# Antibody substitutions against a Bacteroides RelE/ParE family toxin

A lysine projects from a strand of this type II toxin-antitoxin system RelE/ParE family toxin from Bacteroides, placing a positive charge beside a run of hydrophobic residues. That strand and its neighboring helices and loops formed the site for an antibody Fv. Every binding outcome here was computed from the interface of a predicted structure, and nothing was measured.

Target: MLATKILIYPSVSDFLEELPNILITEGYLNIYENAELLVDEIIDFIQEIPTAVHYHLSPSAESHFSRYGENIQYTFFKRSKSPRTTWYIFFIKQDERILVKYITNNHKEGQYIR

Starting Fv: VH: QVQLQQSGPRLVRPSQTLSLTCAISGDSVSNEKAEWNWIRQSPSRGLEWLGYTYYAGTWYNDYAVSVKSRITVNPDTSRNQFTLQLNSVTPEDTALYYCARRNIAGVLDYWGQGTLVTVSS VL: QSALTQPASVSGSPGQSITISCTGTSSDVEGQGNFSWYQQHPDKAPKVLLYYVFRRPSGVSSRFSGSKSGNTASLTISGLQAEDQADYHCSSFLNIDTLVFGGGTKLTVL

Numbering is sequential along each chain. Antibody residues are marked VH or VL, and unmarked residues belong to the toxin. Each mutant was built on and compared with the reference, the best design so far, initially the starting Fv.

## VH Ala56Gly

VH Ala56, in CDR-H2, grazed the toxin's Leu2 and Glu96. With glycine, predicted binding was unchanged. The new residue only brushed Met1, suggesting that the methyl group had contributed little.

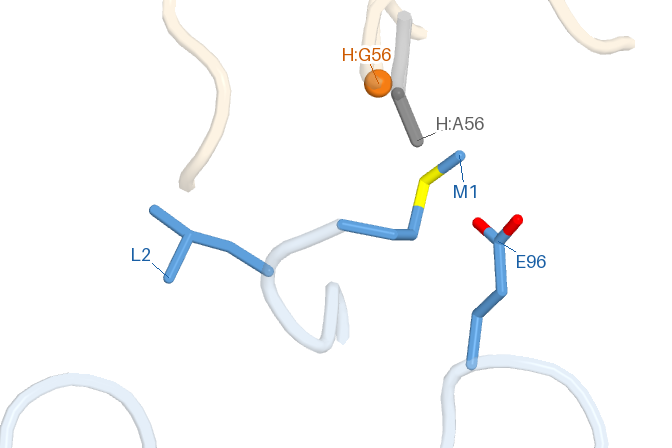
VH Ala56Gly, with the old side chain in gray, the new residue in orange and toxin Met1, Leu2 and Glu96 in blue. Each close-up shows one of several predicted models, with close polar atoms joined by dashes; the text counts only contacts that most of the models share.

## VH Tyr54Gln/VL Ile96Gln

VH Tyr54, in CDR-H2, lay against Thr4 and Glu96, and VL Ile96, in CDR-L3, against Leu7 and Arg97. Replacing both left predicted binding about the same. VH Gln54 met Ala3, VL Gln96 hardly reached Arg97, and several other VH contacts disappeared. The contacts did not explain why these losses were tolerated.

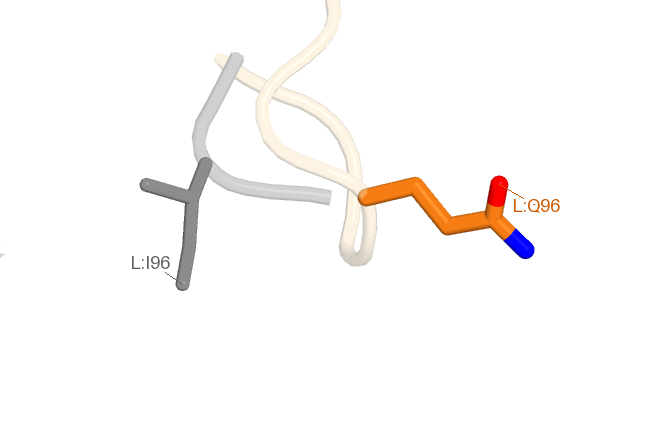
VL Ile96Gln, with the old antibody laid onto the new pose and no toxin residue close enough to draw.

## VL Gln32Trp/VL Asn34Ile

In CDR-L1, VL Gln32 skimmed Pro10, while VL Asn34 touched Leu7 and hydrogen-bonded to the Ile8 backbone. This mutant was a far poorer predicted binder and could not be placed reliably on the toxin. Isoleucine's side chain cannot make that hydrogen bond, although the bulky tryptophan may also have interfered.

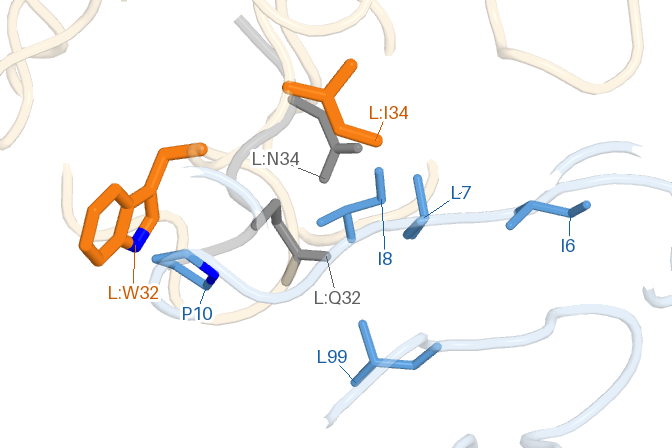
VL Gln32Trp/VL Asn34Ile with toxin Ile6, Leu7, Ile8, Pro10 and Leu99.

## VL Phe54Gln

VL Phe54, in CDR-L2, rested on a helical patch formed by Leu16, Glu17, Val39 and Ile43. Glutamine sharply reduced predicted binding, leaving the pose uncertain. This mostly hydrophobic patch probably needed a large nonpolar partner, which a polar amide could not supply.

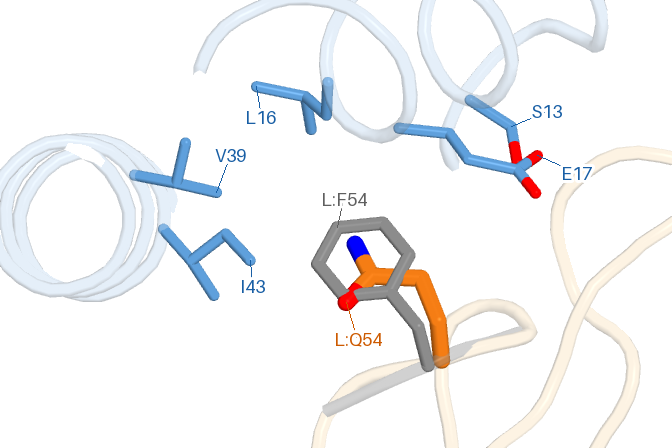
VL Phe54Gln with toxin Ser13, Leu16, Glu17, Val39 and Ile43.

## VL Gly31Phe/VL Gly33Arg

Of these CDR-L1 glycines, VL Gly31 had no consistent toxin contact and VL Gly33 lightly touched Ile8, Pro10 and Ser13. Predicted binding was greatly reduced, and no dependable complex emerged. Large side chains may have crowded the interface or disturbed a loop shape that required glycine, but neither substitution was tested alone.

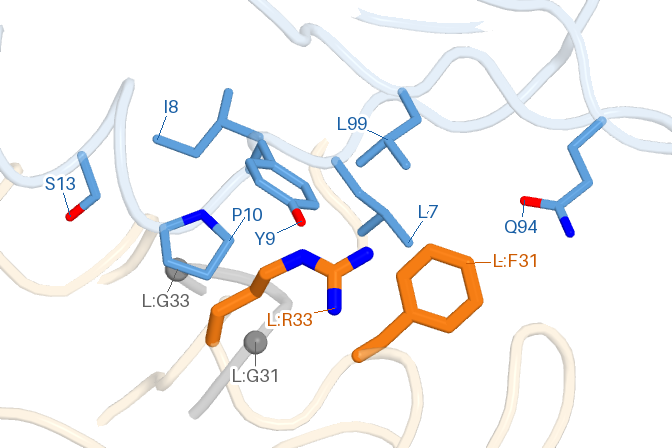
VL Gly31Phe/VL Gly33Arg with toxin residues including Ile8, Tyr9, Pro10 and Ser13.

## VH Tyr52Asn/VL Arg55Tyr

VH Tyr52, in CDR-H2, hydrogen-bonded to Arg97. VL Arg55, in CDR-L2, leaned on Asp40 and Ile43 and formed salt bridges with Asp40 and Asp44. The mutant was a comparable predicted binder.

VH Asn52 made no lasting contact, while VL Tyr55 lay against Val39, Asp40 and Ile43 and hydrogen-bonded to Asp40. VL Phe54 lost Ile43. New salt bridges, from VH Lys33 to Glu48 and VH Asp62 to Arg97, may have offset the losses.

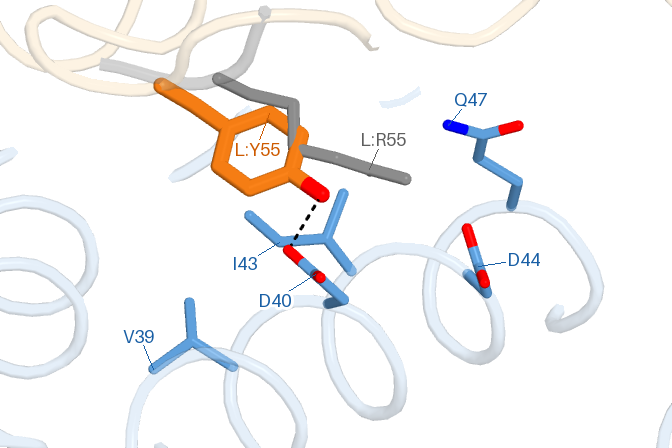
VL Arg55Tyr with toxin Val39, Asp40, Ile43, Asp44 and Gln47.

## VH Arg102Asp/VL Ile96Phe

VH Arg102, in CDR-H3, held its positive charge close to that of Lys5, and VL Ile96 touched Leu7 and Arg97. Together the substitutions improved predicted binding, and this mutant replaced the starting Fv as the reference.

VH Asp102 formed a salt bridge with Lys5. VL Phe96 spread across Leu7, Tyr9 and Leu99, and both it and VL Asp97 gained backbone hydrogen bonds with Arg97. Turning repulsion into attraction and covering more hydrophobic surface were both plausible benefits, but their shares could not be separated.

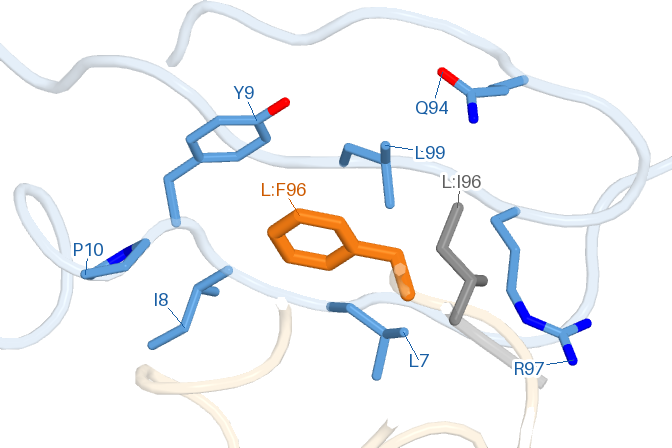
VL Ile96Phe with toxin residues including Leu7, Tyr9, Arg97 and Leu99.

## VH Ile104Leu

In the new reference, VH Ile104 of CDR-H3 contacted Thr4, Ile6 and Gln47, and its backbone hydrogen-bonded to that of Ile6. Leucine made no appreciable difference to predicted binding. It lost Gln47 but kept the other contacts, including the backbone bond, as might be expected of a similarly sized hydrophobic residue.

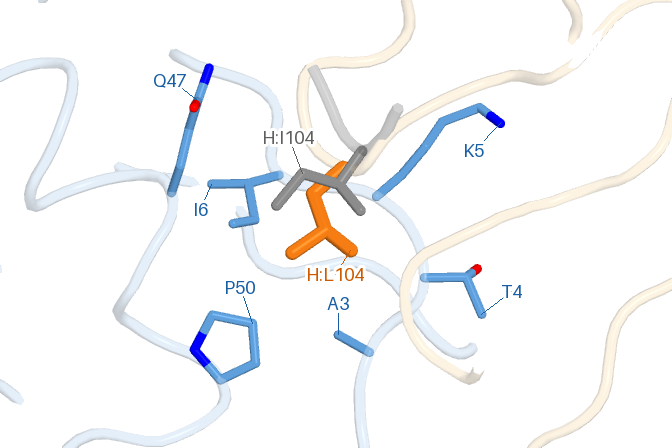
VH Ile104Leu with toxin residues including Thr4, Ile6 and Gln47.

## VH Ile104Gln

The same isoleucine, against Thr4, Ile6 and Gln47, was next replaced by polar glutamine. Predicted binding was again unchanged. VH Gln104 retained the packing and backbone bond with Ile6 and added a hydrogen bond to the Ala3 backbone. Main-chain pairing probably mattered more here than side-chain identity.

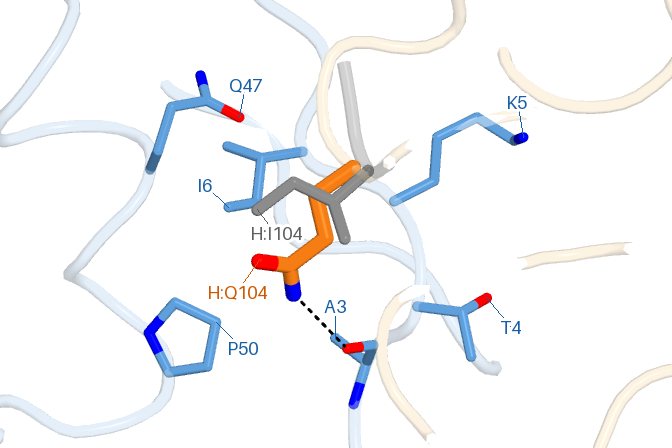
VH Ile104Gln with toxin residues including Ala3, Ile6 and Gln47.

## VL Asn34Leu/VL Phe96Trp

VL Asn34 touched Leu7 and bonded to the Ile8 backbone, while VL Phe96 covered Leu7, Tyr9 and Leu99. Changing both gave a much poorer predicted binder with no trustworthy pose. Leucine removed a hydrogen-bonding group, and tryptophan may have been too large, so either could have been responsible.

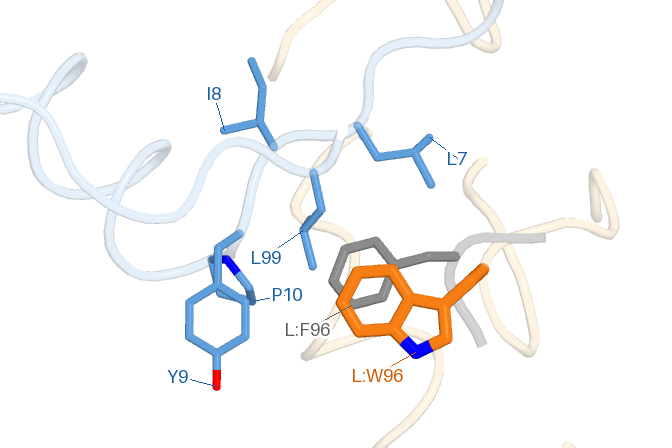
VL Phe96Trp with toxin Leu7, Ile8, Tyr9, Pro10 and Leu99.

## VL Asn34Asp

Here VL Asn34, the partner of Leu7 and the Ile8 backbone, was changed alone. Predicted binding was severely reduced, and the complex could not be modelled with confidence. Aspartate has nearly the same shape but is charged and lacks the amide's hydrogen-bond donor. A need for a neutral donor would also fit the mutants carrying isoleucine and leucine here.

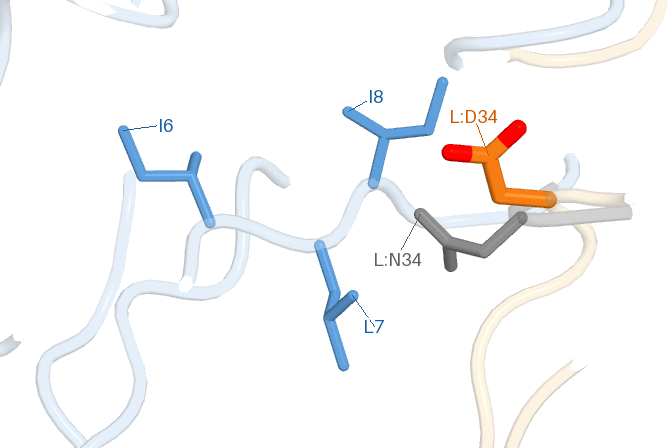
VL Asn34Asp, laid onto the earlier design's pose, with toxin Ile6, Leu7 and Ile8.

## VH Ala56Ile/VL Phe54His

VH Ala56 now grazed Leu2 and Thr4, and VL Phe54 still covered Leu16, Glu17, Val39 and Ile43. The result was a far poorer predicted binder.

VH Ile56 met Met1 and Thr4. VL His54 contacted Ser13 and Glu17, hydrogen-bonding to the Ser13 backbone but leaving the hydrophobic residues, and VL Arg55 lost its bridge to Asp44. Given the earlier glutamine result, histidine's polarity was the likelier cause, though it was not isolated.

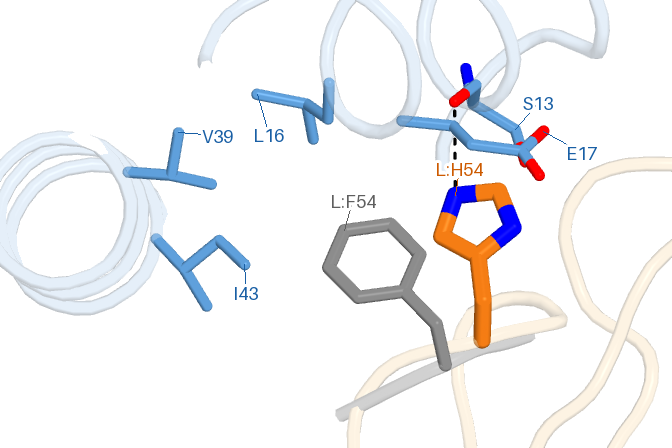
VL Phe54His with toxin Ser13, Leu16, Glu17, Val39 and Ile43.

## VH Asp102Glu

VH Asp102 formed a salt bridge with Lys5. Lengthening it by one methylene gave a better predicted binder, which became the reference. VH Glu102 kept the bridge and also lay against the lysine, so its extra reach probably improved the fit. Elsewhere, VH Tyr60 gained a hydrogen bond to Glu96, while the CDR-L3 backbone bonds with Arg97 were lost.

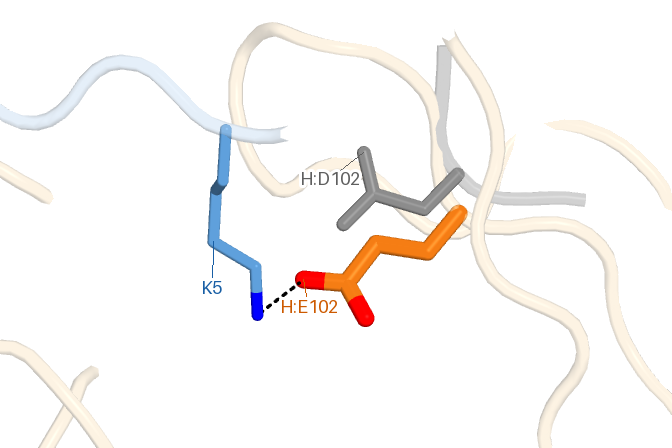
VH Asp102Glu with toxin Lys5.

## VL Arg55Tyr

VL Arg55, which touched Ile43 and paired with Asp40 and Asp44, was now replaced alone. Predicted binding was reduced. Tyrosine contacted Asp40 and Ile43 and hydrogen-bonded to Asp40, but could form no salt bridge. VL Phe54 also lost Ile43, and VH Tyr60 lost Glu96. The missing charge probably mattered more without the new salt bridges seen in the earlier double mutant.

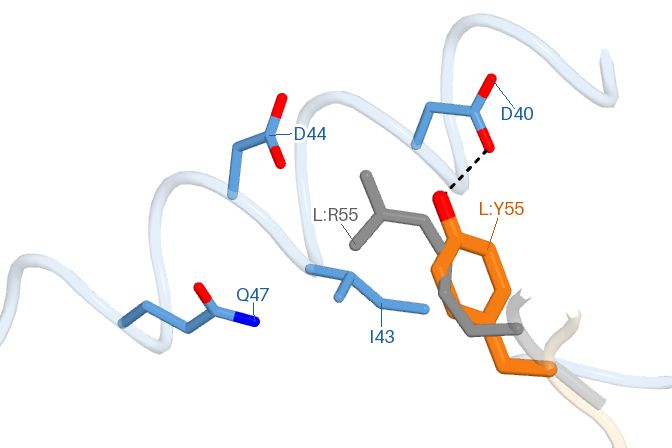
VL Arg55Tyr with toxin Asp40, Ile43, Asp44 and Gln47.

## VH Ala34Leu/VH Glu35Gln

In CDR-H1, VH Ala34 brushed Thr4, while VH Glu35 hydrogen-bonded to Thr4 and formed salt bridges with Lys5 and Arg97. Predicted binding held steady. VH Leu34 had no persistent contact, and VH Gln35 hydrogen-bonded to Lys5 and the Thr4 backbone. These bonds may have sufficed with VH Glu102 available to balance the lysine's charge.

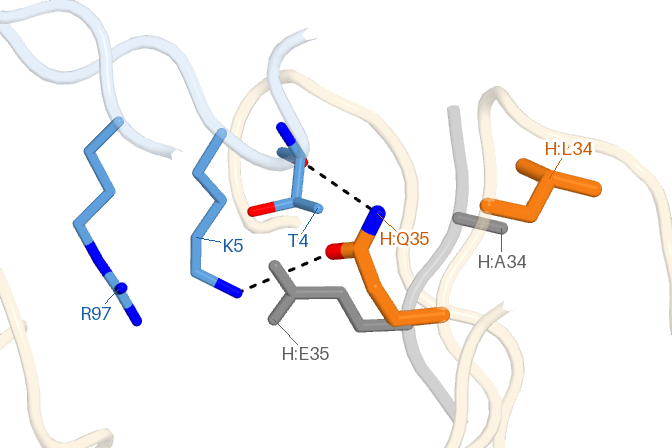
VH Ala34Leu/VH Glu35Gln with toxin Thr4, Lys5 and Arg97.

## VL Tyr52Phe

VL Tyr52, in CDR-L2, sat against Ile8 and Ile43 and hydrogen-bonded to the Ile6 backbone. Removing its hydroxyl left predicted binding unchanged. Phenylalanine kept both isoleucine contacts and added Gln47, while VL Asn34 picked up a bond to the Ile6 backbone. The ring therefore seemed more important than the hydroxyl.

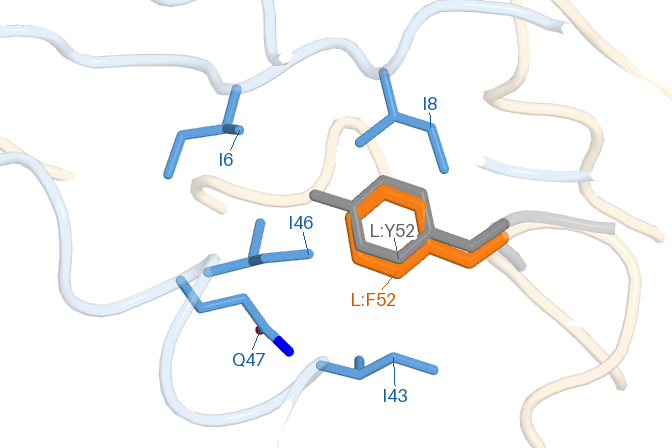
VL Tyr52Phe with toxin Ile6, Ile8, Ile43, Ile46 and Gln47.

## VH Gly57Gln/VL Tyr52His

VH Gly57, in CDR-H2, just reached Leu2, and VL Tyr52 engaged Ile6, Ile8 and Ile43. This pair of substitutions greatly reduced predicted binding. VH Gln57 found no stable partner, and VL His52 kept only Ile8. A smaller, more polar ring probably suited the isoleucines poorly, although losing the glycine may have contributed.

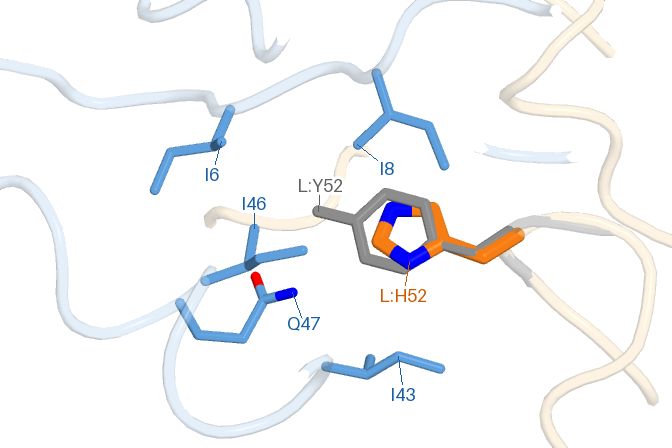
VL Tyr52His with toxin Ile6, Ile8, Ile43, Ile46 and Gln47.

## VH Arg102Glu/VL Ile96Phe and what the toxin wants

The best design overall was the reference established by VH Asp102Glu. It differed from the starting Fv by VH Arg102Glu/VL Ile96Phe and was a far better predicted binder, with a confidently modelled interface.

Final Fv: VH: QVQLQQSGPRLVRPSQTLSLTCAISGDSVSNEKAEWNWIRQSPSRGLEWLGYTYYAGTWYNDYAVSVKSRITVNPDTSRNQFTLQLNSVTPEDTALYYCARENIAGVLDYWGQGTLVTVSS VL: QSALTQPASVSGSPGQSITISCTGTSSDVEGQGNFSWYQQHPDKAPKVLLYYVFRRPSGVSSRFSGSKSGNTASLTISGLQAEDQADYHCSSFLNFDTLVFGGGTKLTVL

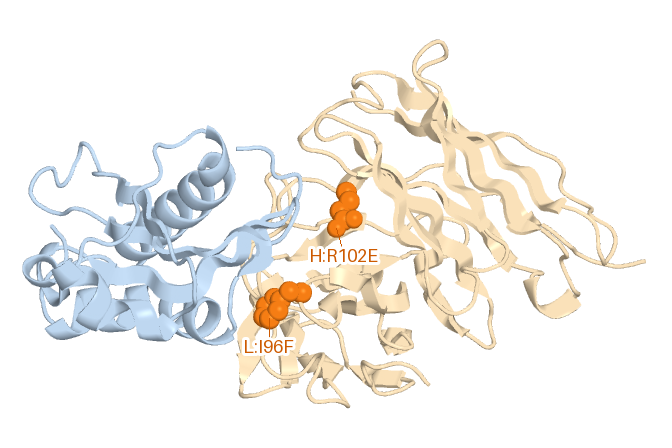
The whole final complex, with the toxin in pale blue, the antibody in pale orange and side chains that differ from the start as orange spheres.

Along the toxin's strand, the predictions favored an acid at VH 102 facing Lys5, with glutamate ahead of aspartate, and asparagine at VL 34 for the Ile8 backbone. Phenylalanine at VL 96 covered Leu7, Tyr9 and Leu99, although its benefit was never isolated. On the helical side, they favored phenylalanine at VL 54, tyrosine or phenylalanine at VL 52, and arginine at VL 55 opposite Asp40 and Asp44. VH 104 accepted leucine or glutamine with its backbone pairing intact, and VH 35 accepted glutamine in a double mutant.

The predictions argued against polar replacements at VL 54 and against giving up the amide at VL 34. Less directly, through paired substitutions, they also disfavored histidine at VL 52, bulky replacements for the glycines at VL 31 and VL 33, and a positive charge facing Lys5.